# Fitting an antibody to the helical face of a hemerythrin domain

How does a binder cover greasy side chains when charged ones lie right beside them? Burying hydrophobic surface is generally favourable, but taking water away from a charge is costly unless a partner replaces it. This is the problem posed by a largely helical site on the hemerythrin domain-containing protein of a Gammaproteobacteria bacterium.

Target sequence: MSVSEFFSAQHRACDRVFEQLEEAVSRDGWPQADALYTRLCQDTLQHFSNEEEGLFPLFEEKTGMQAGPTQVMRGEHVELRELLQRMGDAIQARDRDEVLGTAETFFLFLQQHNVKEEQVLYPMADQALQGSLQELSARVPGFPSSDQA

Starting antibody Fv: VH: DVQLQESGPSLVKPSQTLSLTCSVTGDSINFFWWSWIRKFPGNRLEYMGYVDLKGDTYYNPSLKSRISITRDTSKNQYYLDLNSVTTEDTATYYCANEYSEYWGQGTLVTVSA VL: DIVLTQSPATLSVTPGNSVSLSCRASQSVRSFLHWYQQKSHESPRLLIKAVSMLMSGIPSRFSGSGSGTDFTLSINSVETEDFGMYFCQQFRSSPYTFGGGTKLEIK

Computed backbone of the complex, before any changes:
């Protein structure tokens, strides 16, 4: 399994949880929304951690690109975490309109973020890390060299 | 950090094509969406259009088929062509990245006979 | 096209006082609204992304709020470097549009 395949699959999994959350909120299904938001946070933050602690440092080491695309992605992670927190605050307040508005902004920014990774960064990493997948597996839970899928 | 710099003529005659270049440093141009925005005399801003990561373009309908935004990833540049200009196209032209987080310095283009 | 109406057109303030700038959309833009500052002879600068996300390097005296059609940029304890033009911009619907601006000037 390539870097692109593994990390893009995490994007798709987060997308599915987000869709369920948005639907639950739209019908005032607050118990479901609480559970789905908790799951969205777990999946999104783990995905960001896999990148920030594993993928990005290894990519930077192998390519020498310290102030390039990975630094941009880290900055966008900060913004997305902030939106995720705003969404959680609105859910706790049971403020349907604020949740839906914040959720739309979060998803828009997340999709644009993911497109940059999937179309540019991950293909670069596939190429740059061909000889380093075992090292990546040691840093990223569930990456295939350990076969923990 | 991403930096943007506009270049091109400051004076263009009516009916000619206005052609501007945005030179980008600090990252690859194909990693962002890139836009052109102009500011008319009197402080009115107009979002002209953008080119995305795939090279697809999106234009303000008010500019119809007069506008073309292109890029050259090998030079890390993108371009504005605005055809058939009139004096109403006199403005300061800015290049900007996605969400307009970073703007160039702007270049004043005067359309005059 | 979504029209953004900013008010007031000009706001005169003594440094140290607090101000609020209004942006009203002709139809809902939800949270898809940015705030820009433009000082004399400078390019616009993004202050606040998506209603309330303060950009890095922008002083904490700036804040944004609102949703739907009504949005506010607040400046607590205005400083002399804050004088200039302020624009809102929607990115909900193409074509993206800007407000007419508010000039913040010294009283």
């Amino acid at each position: 399994m390539s870097v692109s395949e593994f990390f893009s699959a995490q994007h798709r999994a987060c997308d599915r949880v987000f869709e369920q959350l948005e639907e639950a909120v739209s019908r005032d299904g607050w118990p479901q929304a609480d559970a789905l938001y908790t799951r969205l946070c777990q999946d999104t933050l783990q995905h960001f951690s896999n990148e920030e602690e594993g993928l990005f440092p290894l990519f930077e080491e192998k390519t020498g690109m310290q102030a390039g695309p990975t630094q941009v992605m880290r900055g966008e992670h900060v913004e997305l975490r902030e939106l995720l927190q705003r969404m959680g605050d609105a859910i706790q307040a049971r403020d349907r309109d604020e949740v839906l508005g914040t959720a739309e902004t979060f998803f828009l920014f997340l999709q644009q973020h993911n497109v940059k990774e999937e179309q540019v960064l991950y293909p670069m990493a596939d190429q740059a890390l061909q000889g380093s997948l075992q090292e990546l597996s040691a840093r990223v839970p569930g990456f295939p060299s350990s076969d923990q899928a | 950090d991403v930096q943007l710099q506009e270049s091109g003529p400051s004076l263009v005659k009516p009916s000619q094509t206005l052609s501007l270049t945005c030179s980008v440093t600090g990252d690859s141009i194909n990693f962002f969406w890139w836009s052109w925005i102009r500011k008319f005399p009197g402080n009115r801003l107009e979002y002209m259009g953008y080119v995305d990561l795939k090279g697809d373009t999106y234009y303000n309908p008010s500019l119809k088929s007069r506008i073309s935004i292109t890029r050259d990833t090998s030079k890390n540049q993108y371009y504005l062509d605005l055809n058939s200009v009139t004096t109403e196209d006199t403005a300061t032209y800015y290049c900007a990245n996605e969400y307009s987080e970073y703007w160039g310095q702007g270049t004043l283009v005067t359309v005059s006979a | 096209d979504i029209v953004l109406t900013q008010s007031p057109a000009t706001l005169s303030v003594t440094p140290g006082n607090s101000v609020s700038l209004s942006c009203r959309a002709s139809q809902s833009v939800r949270s898809f609204l940015h705030w820009y500052q433009q000082k004399s002879h400078e390019s616009p600068r993004l202050l606040i992304k998506a209603v309330s996300m303060l950009m890095s390097g922008i002083p904490s005296r700036f804040s944004g709020s609102g949703s739907g059609t009504d949005f506010t940029l607040s400046i607590n304890s205005v400083e002399t470097e804050d004088f200039g033009m302020y624009f809102c911009q929607q990115f909900r619907s193409s074509p993206y549009t800007f407000g007419g601006g508010t000039k913040l000037e010294i009283k």

All structures and binding outcomes here come from computation, not measurement. The prefixes H: and L: mark the binder's heavy and light chains, and unprefixed residues belong to the target. Numbering is sequential along each chain. Each mutant is made from the best design so far, the incumbent, and its mutations carry forward only if it takes over that role.

## The heavy-chain loops

Q: In CDR-H1, H:Phe32 rests against Val72. Does changing H:phenylalanine 32 to leucine make the antibody a weaker predicted binder?

A: Not weaker, just about equivalent, so the incumbent stays. The leucine contacts Lys116 instead, which suggests that the aromatic ring is dispensable here.

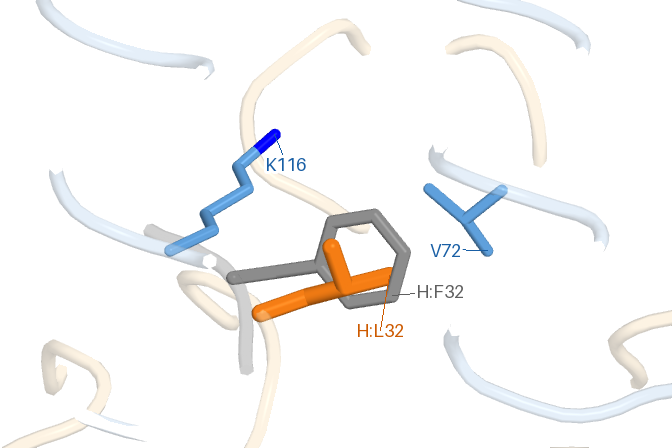
H:phenylalanine 32 to leucine, with the old side chain gray, the new one orange, and target residues Val72 and Lys116 blue. These views use one predicted model apiece and draw its polar contacts as dashes; the text counts only contacts that most of the models share.

Q: H:Trp33 lies against Gln112. Is the mutant with H:tryptophan 33 to leucine expected to bind more tightly than the incumbent?

A: No, less tightly. Its placement on the target is uncertain, so no new contacts can be assigned. Leucine may lack the broad, flat surface that tryptophan offers the glutamine.

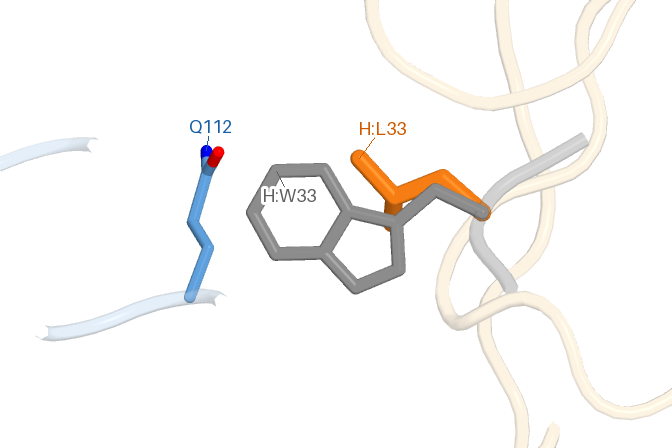
H:tryptophan 33 to leucine beside Gln112, with the mutant laid onto the earlier design's pose.

Q: In CDR-H3, H:Tyr99 contacts Phe109 and Gln112 and forms a hydrogen bond with the latter. Does H:tyrosine 99 to histidine leave predicted binding intact?

A: Yes, and it improves it greatly, making this mutant the incumbent. Histidine keeps the Phe109 contact and the hydrogen bond, though it no longer packs against Gln112. A smaller polar ring may make that bond with less crowding, but the contacts alone do not explain so large a gain.

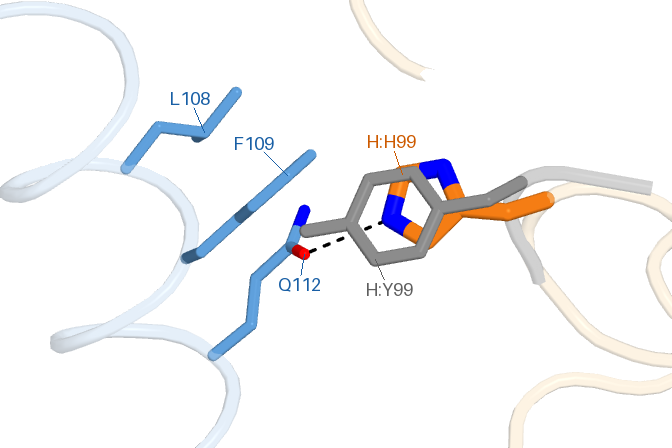
H:tyrosine 99 to histidine, with Leu108, Phe109 and Gln112.

## Charged neighbours of CDR-L2 and CDR-H2

Q: L:Met53 sits against Glu79 and Leu83. Does L:methionine 53 to glutamate represent an improvement in modelled binding?

A: No, a regression. The glutamate still touches Glu79 but loses Leu83, and its negative charge lies near both Glu79 and Glu82. Repulsion and lost hydrophobic contact probably both contribute.

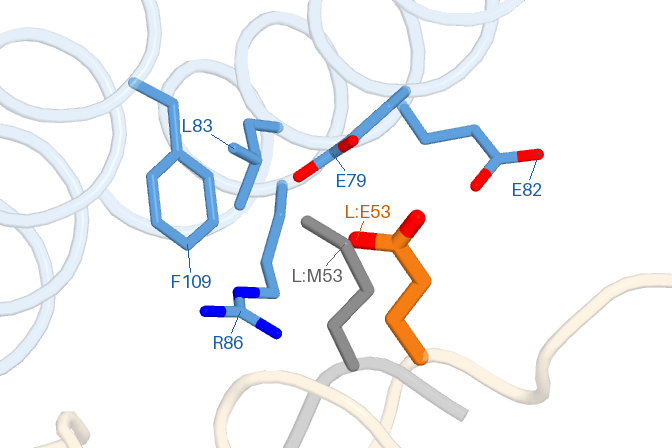
L:methionine 53 to glutamate among Glu79, Glu82, Leu83 and Arg86.

Q: H:Leu53 touches Val115, Lys116 and Gln119. Is complex formation predicted to be favoured or disfavoured by H:leucine 53 to arginine?

A: Disfavoured. Arginine still meets Val115 and Lys116, but it loses Gln119 and brings a positive charge close to the lysine. A neutral hydrophobic side chain seems a better neighbour, since it can lie along lysine's carbon chain without repelling its tip.

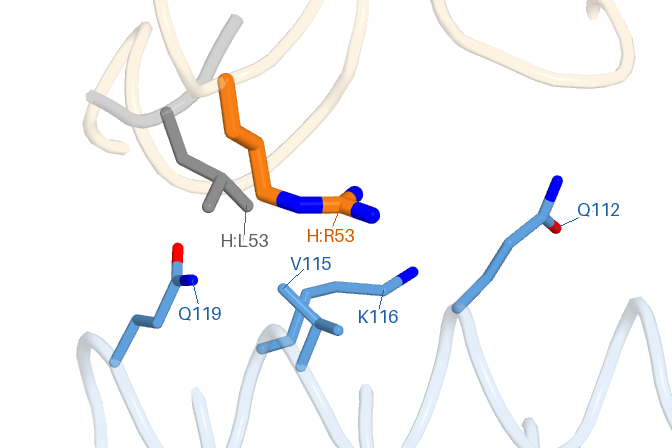
H:leucine 53 to arginine, with Gln112, Val115, Lys116 and Gln119.

## Aromatic and polar contacts across both chains

Q: H:Phe31 nestles among Pro69, Val72, Met73, Lys116 and Val120, while L:Phe32 touches Glu104 and L:Phe91 touches Leu108. Say whether combining H:phenylalanine 31 to tyrosine, L:phenylalanine 32 to leucine and L:phenylalanine 91 to tyrosine raises predicted binding.

A: It doesn't; it lowers it sharply, and no reliable bound arrangement emerges. The added hydroxyls may be costly to bury against hydrophobic residues, but no single mutation can be blamed.

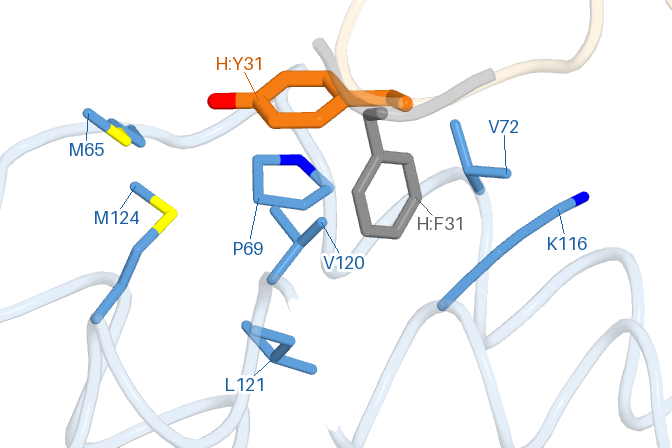
H:phenylalanine 31 to tyrosine, with Pro69, Val72, Lys116, Val120 and Leu121.

Q: H:Trp33 now contacts Gln112 and Lys116, and L:Phe32 meets Glu104. The framework residue L:Lys49 touches Phe109 and forms a salt bridge with Glu79. Do H:tryptophan 33 to histidine, L:phenylalanine 32 to leucine and L:lysine 49 to serine together make a weaker predicted binder?

A: Yes, a far weaker one, whose position on the target is unresolved. Every mutated side chain shrinks, and serine cannot form a salt bridge. Either effect could contribute, and this mutant cannot separate them.

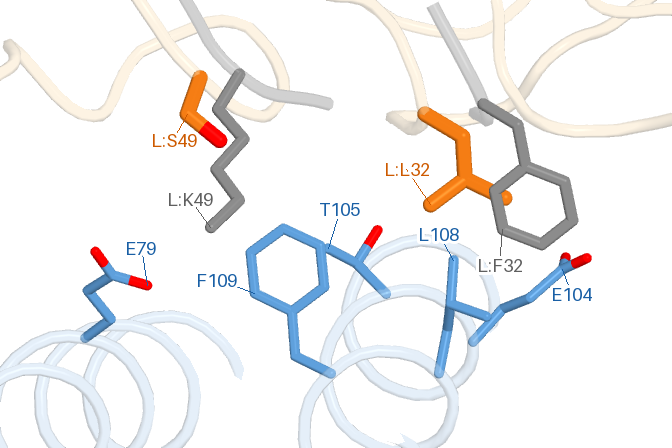
L:phenylalanine 32 to leucine and L:lysine 49 to serine, with Glu79, Glu104, Thr105, Leu108 and Phe109.

Q: H:Phe31 covers the patch around Met73 and Val120, H:Phe32 touches Val72, and L:Phe32 touches Glu104. With H:phenylalanine 31 to arginine, H:phenylalanine 32 to tyrosine and L:phenylalanine 32 to tryptophan, is the antibody expected to bind more tightly than the incumbent?

A: No, much less tightly. The modelled complex is too uncertain to yield contacts. A charge in the largely hydrophobic patch, near Lys116, is a plausible cause, though the enlarged rings may also matter.

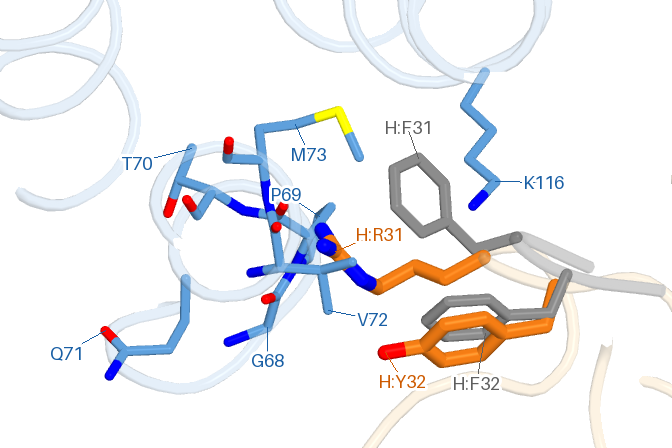
H:phenylalanine 31 to arginine and H:phenylalanine 32 to tyrosine, laid onto the earlier pose near Pro69, Val72, Met73 and Lys116.

Q: H:Asp27 grazes Gly68, Pro69 and Val72, beside the patch covered by H:Phe31, and L:Ser52 hydrogen-bonds to Arg86. Do H:aspartate 27 to glutamate, H:phenylalanine 31 to aspartate and L:serine 52 to glycine leave computed binding intact?

A: No, they impair it severely. None of the new residues keeps a consistent contact with the target. Losing the ring and the serine hydroxyl could explain this, although their shares are unknown.

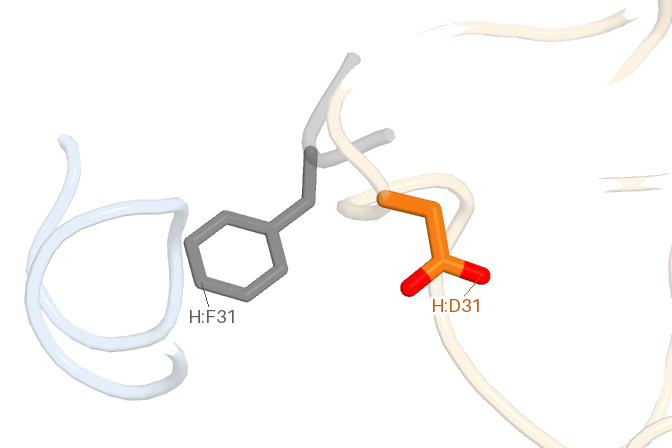
H:phenylalanine 31 to aspartate, with the old binder laid onto the new pose and no target residues drawn.

Q: H:Phe31 contacts Pro69, Val72, Met73, Lys116 and Val120. Does H:phenylalanine 31 to serine, on its own, represent an improvement in predicted binding?

A: No, a large regression, and the antibody cannot be placed with confidence. This mutant isolates the position, and serine is probably too small and polar to cover the patch. A need for nonpolar bulk also fits the mutants carrying tyrosine, arginine or aspartate here.

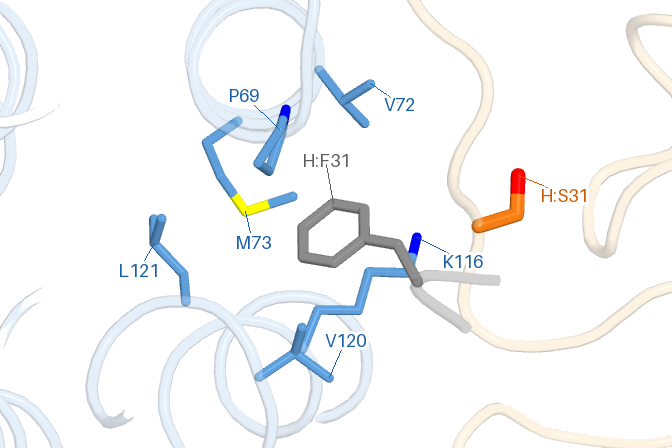
H:phenylalanine 31 to serine, laid onto the earlier pose among Pro69, Val72, Met73, Lys116, Val120 and Leu121.

## Around Glu79

Q: L:Lys49 pairs with Glu79 and leans on Phe109. Is modelled complex formation favoured or disfavoured by L:lysine 49 to histidine?

A: Strongly disfavoured. Histidine keeps the Phe109 contact but loses the salt bridge. Being shorter and mostly uncharged at neutral pH, it probably cannot satisfy Glu79, a limitation shared by the earlier serine.

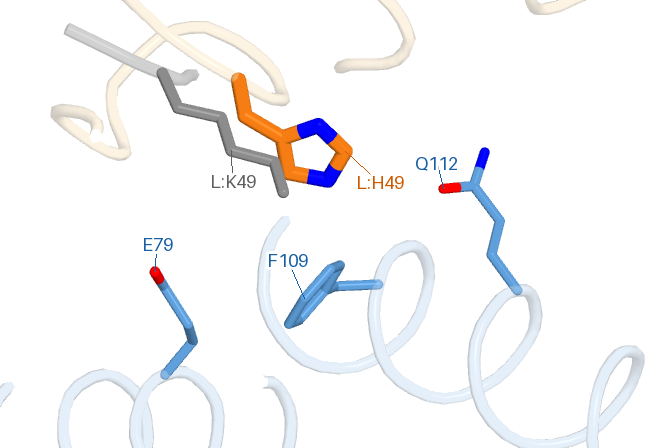
L:lysine 49 to histidine, with Glu79, Phe109 and Gln112.

Q: H:Ser100 makes no lasting target contact, H:Glu101 holds its negative charge near Glu79, and L:Met55 only brushes that residue. Say whether H:serine 100 to glycine, H:glutamate 101 to aspartate and L:methionine 55 to glutamine together raise predicted binding.

A: They do, and this mutant becomes the incumbent. Glycine has no stable contact either, aspartate remains near Glu79, and glutamine still only brushes it. Elsewhere, L:Ala50 loses contact with Phe109. These contacts do not explain the gain, which belongs to the set as a whole.

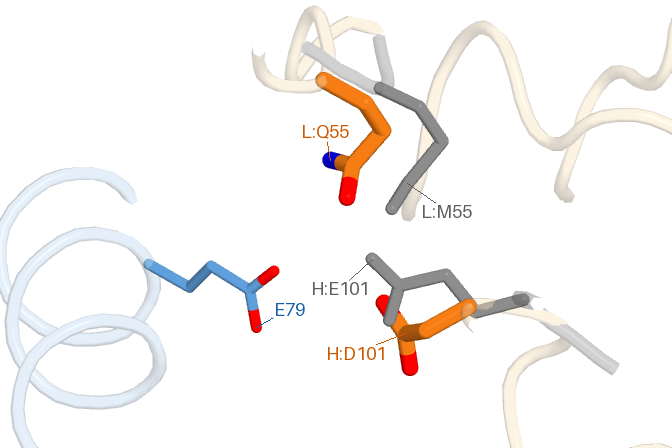
H:glutamate 101 to aspartate and L:methionine 55 to glutamine beside Glu79.

## Along the helix from Gly101 to Lys116

Q: In the incumbent, L:Phe32 lies across Glu104, Thr105 and Leu108. Does L:phenylalanine 32 to methionine make a weaker predicted binder?

A: Not weaker; stronger, in fact, and this mutant takes over as incumbent. Methionine touches the same residues, so its flexible chain may simply follow the helix surface better than a rigid ring. Leucine and tryptophan appear here only alongside other mutations, leaving their own effects unknown.

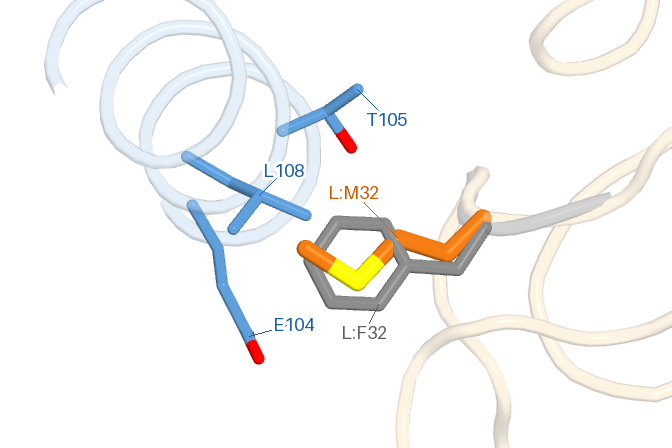
L:phenylalanine 32 to methionine, with Glu104, Thr105 and Leu108.

Q: H:His99 touches Phe109 and hydrogen-bonds to Gln112, L:Arg30 touches Gly101 and forms a salt bridge with Glu104, and L:Gln55 skims Glu79. With H:histidine 99 to phenylalanine, L:arginine 30 to glycine and L:glutamine 55 to histidine, is binding expected to be tighter than the incumbent's?

A: No, far less tight. Phenylalanine only grazes Glu76, Phe109, Gln112 and Lys116, while the new light-chain residues make no persistent contact. Elsewhere, H:Phe32 leaves Val72 and L:Ser31 meets Thr105. The lost hydrogen bond and salt bridge are likely contributors, but neither is tested alone.

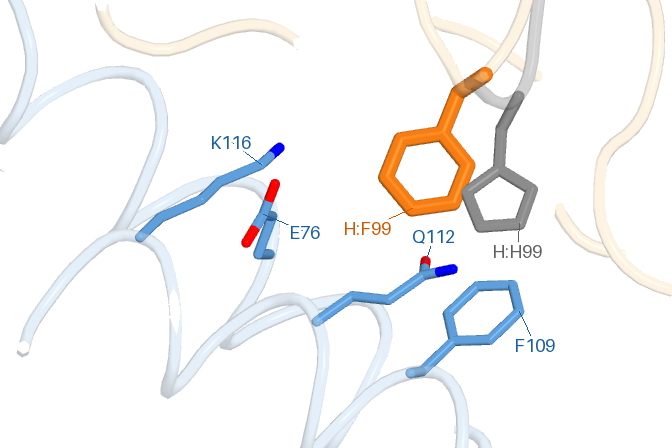
H:histidine 99 to phenylalanine, with Glu76, Phe109, Gln112 and Lys116.

## The whole interface

The best design carries H:tyrosine 99 to histidine, H:serine 100 to glycine, H:glutamate 101 to aspartate, L:phenylalanine 32 to methionine and L:methionine 55 to glutamine. Its predicted binding is far better than the starting antibody's, and its interface is modelled with confidence.

Final sequence: VH: DVQLQESGPSLVKPSQTLSLTCSVTGDSINFFWWSWIRKFPGNRLEYMGYVDLKGDTYYNPSLKSRISITRDTSKNQYYLDLNSVTTEDTATYYCANEHGDYWGQGTLVTVSA VL: DIVLTQSPATLSVTPGNSVSLSCRASQSVRSMLHWYQQKSHESPRLLIKAVSMLQSGIPSRFSGSGSGTDFTLSINSVETEDFGMYFCQQFRSSPYTFGGGTKLEIK

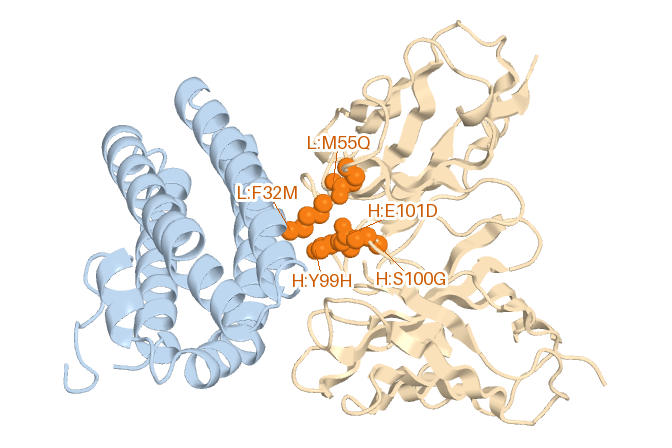
The final complex, with the target pale blue, the binder pale orange and side chains that differ from the start as orange spheres.

On this target, the predictions favour hydrophobic cover bordered by complementary polar groups. The cover comes from H:Phe31 on the patch around Val72, Met73 and Val120, H:Trp33 against Gln112, uncharged H:Leu53 and L:Met53, and flexible L:Met32 beside Leu108. The best-supported polar choices are the compact H:His99, hydrogen-bonded to Gln112, and the long, positive L:Lys49, paired with Glu79.

L:Arg30 at Glu104, L:Ser52 at Arg86 and L:Phe91 on Leu108 and Phe109 also look worth keeping, as does the set of H:Gly100, H:Asp101 and L:Gln55, though the evidence comes only from combined mutations. The predictions argue against small or polar replacements for H:Phe31, shrinking H:Trp33, breaking the Glu79 salt bridge, and adding negative charge beside Glu79 and Glu82 or positive charge beside Lys116.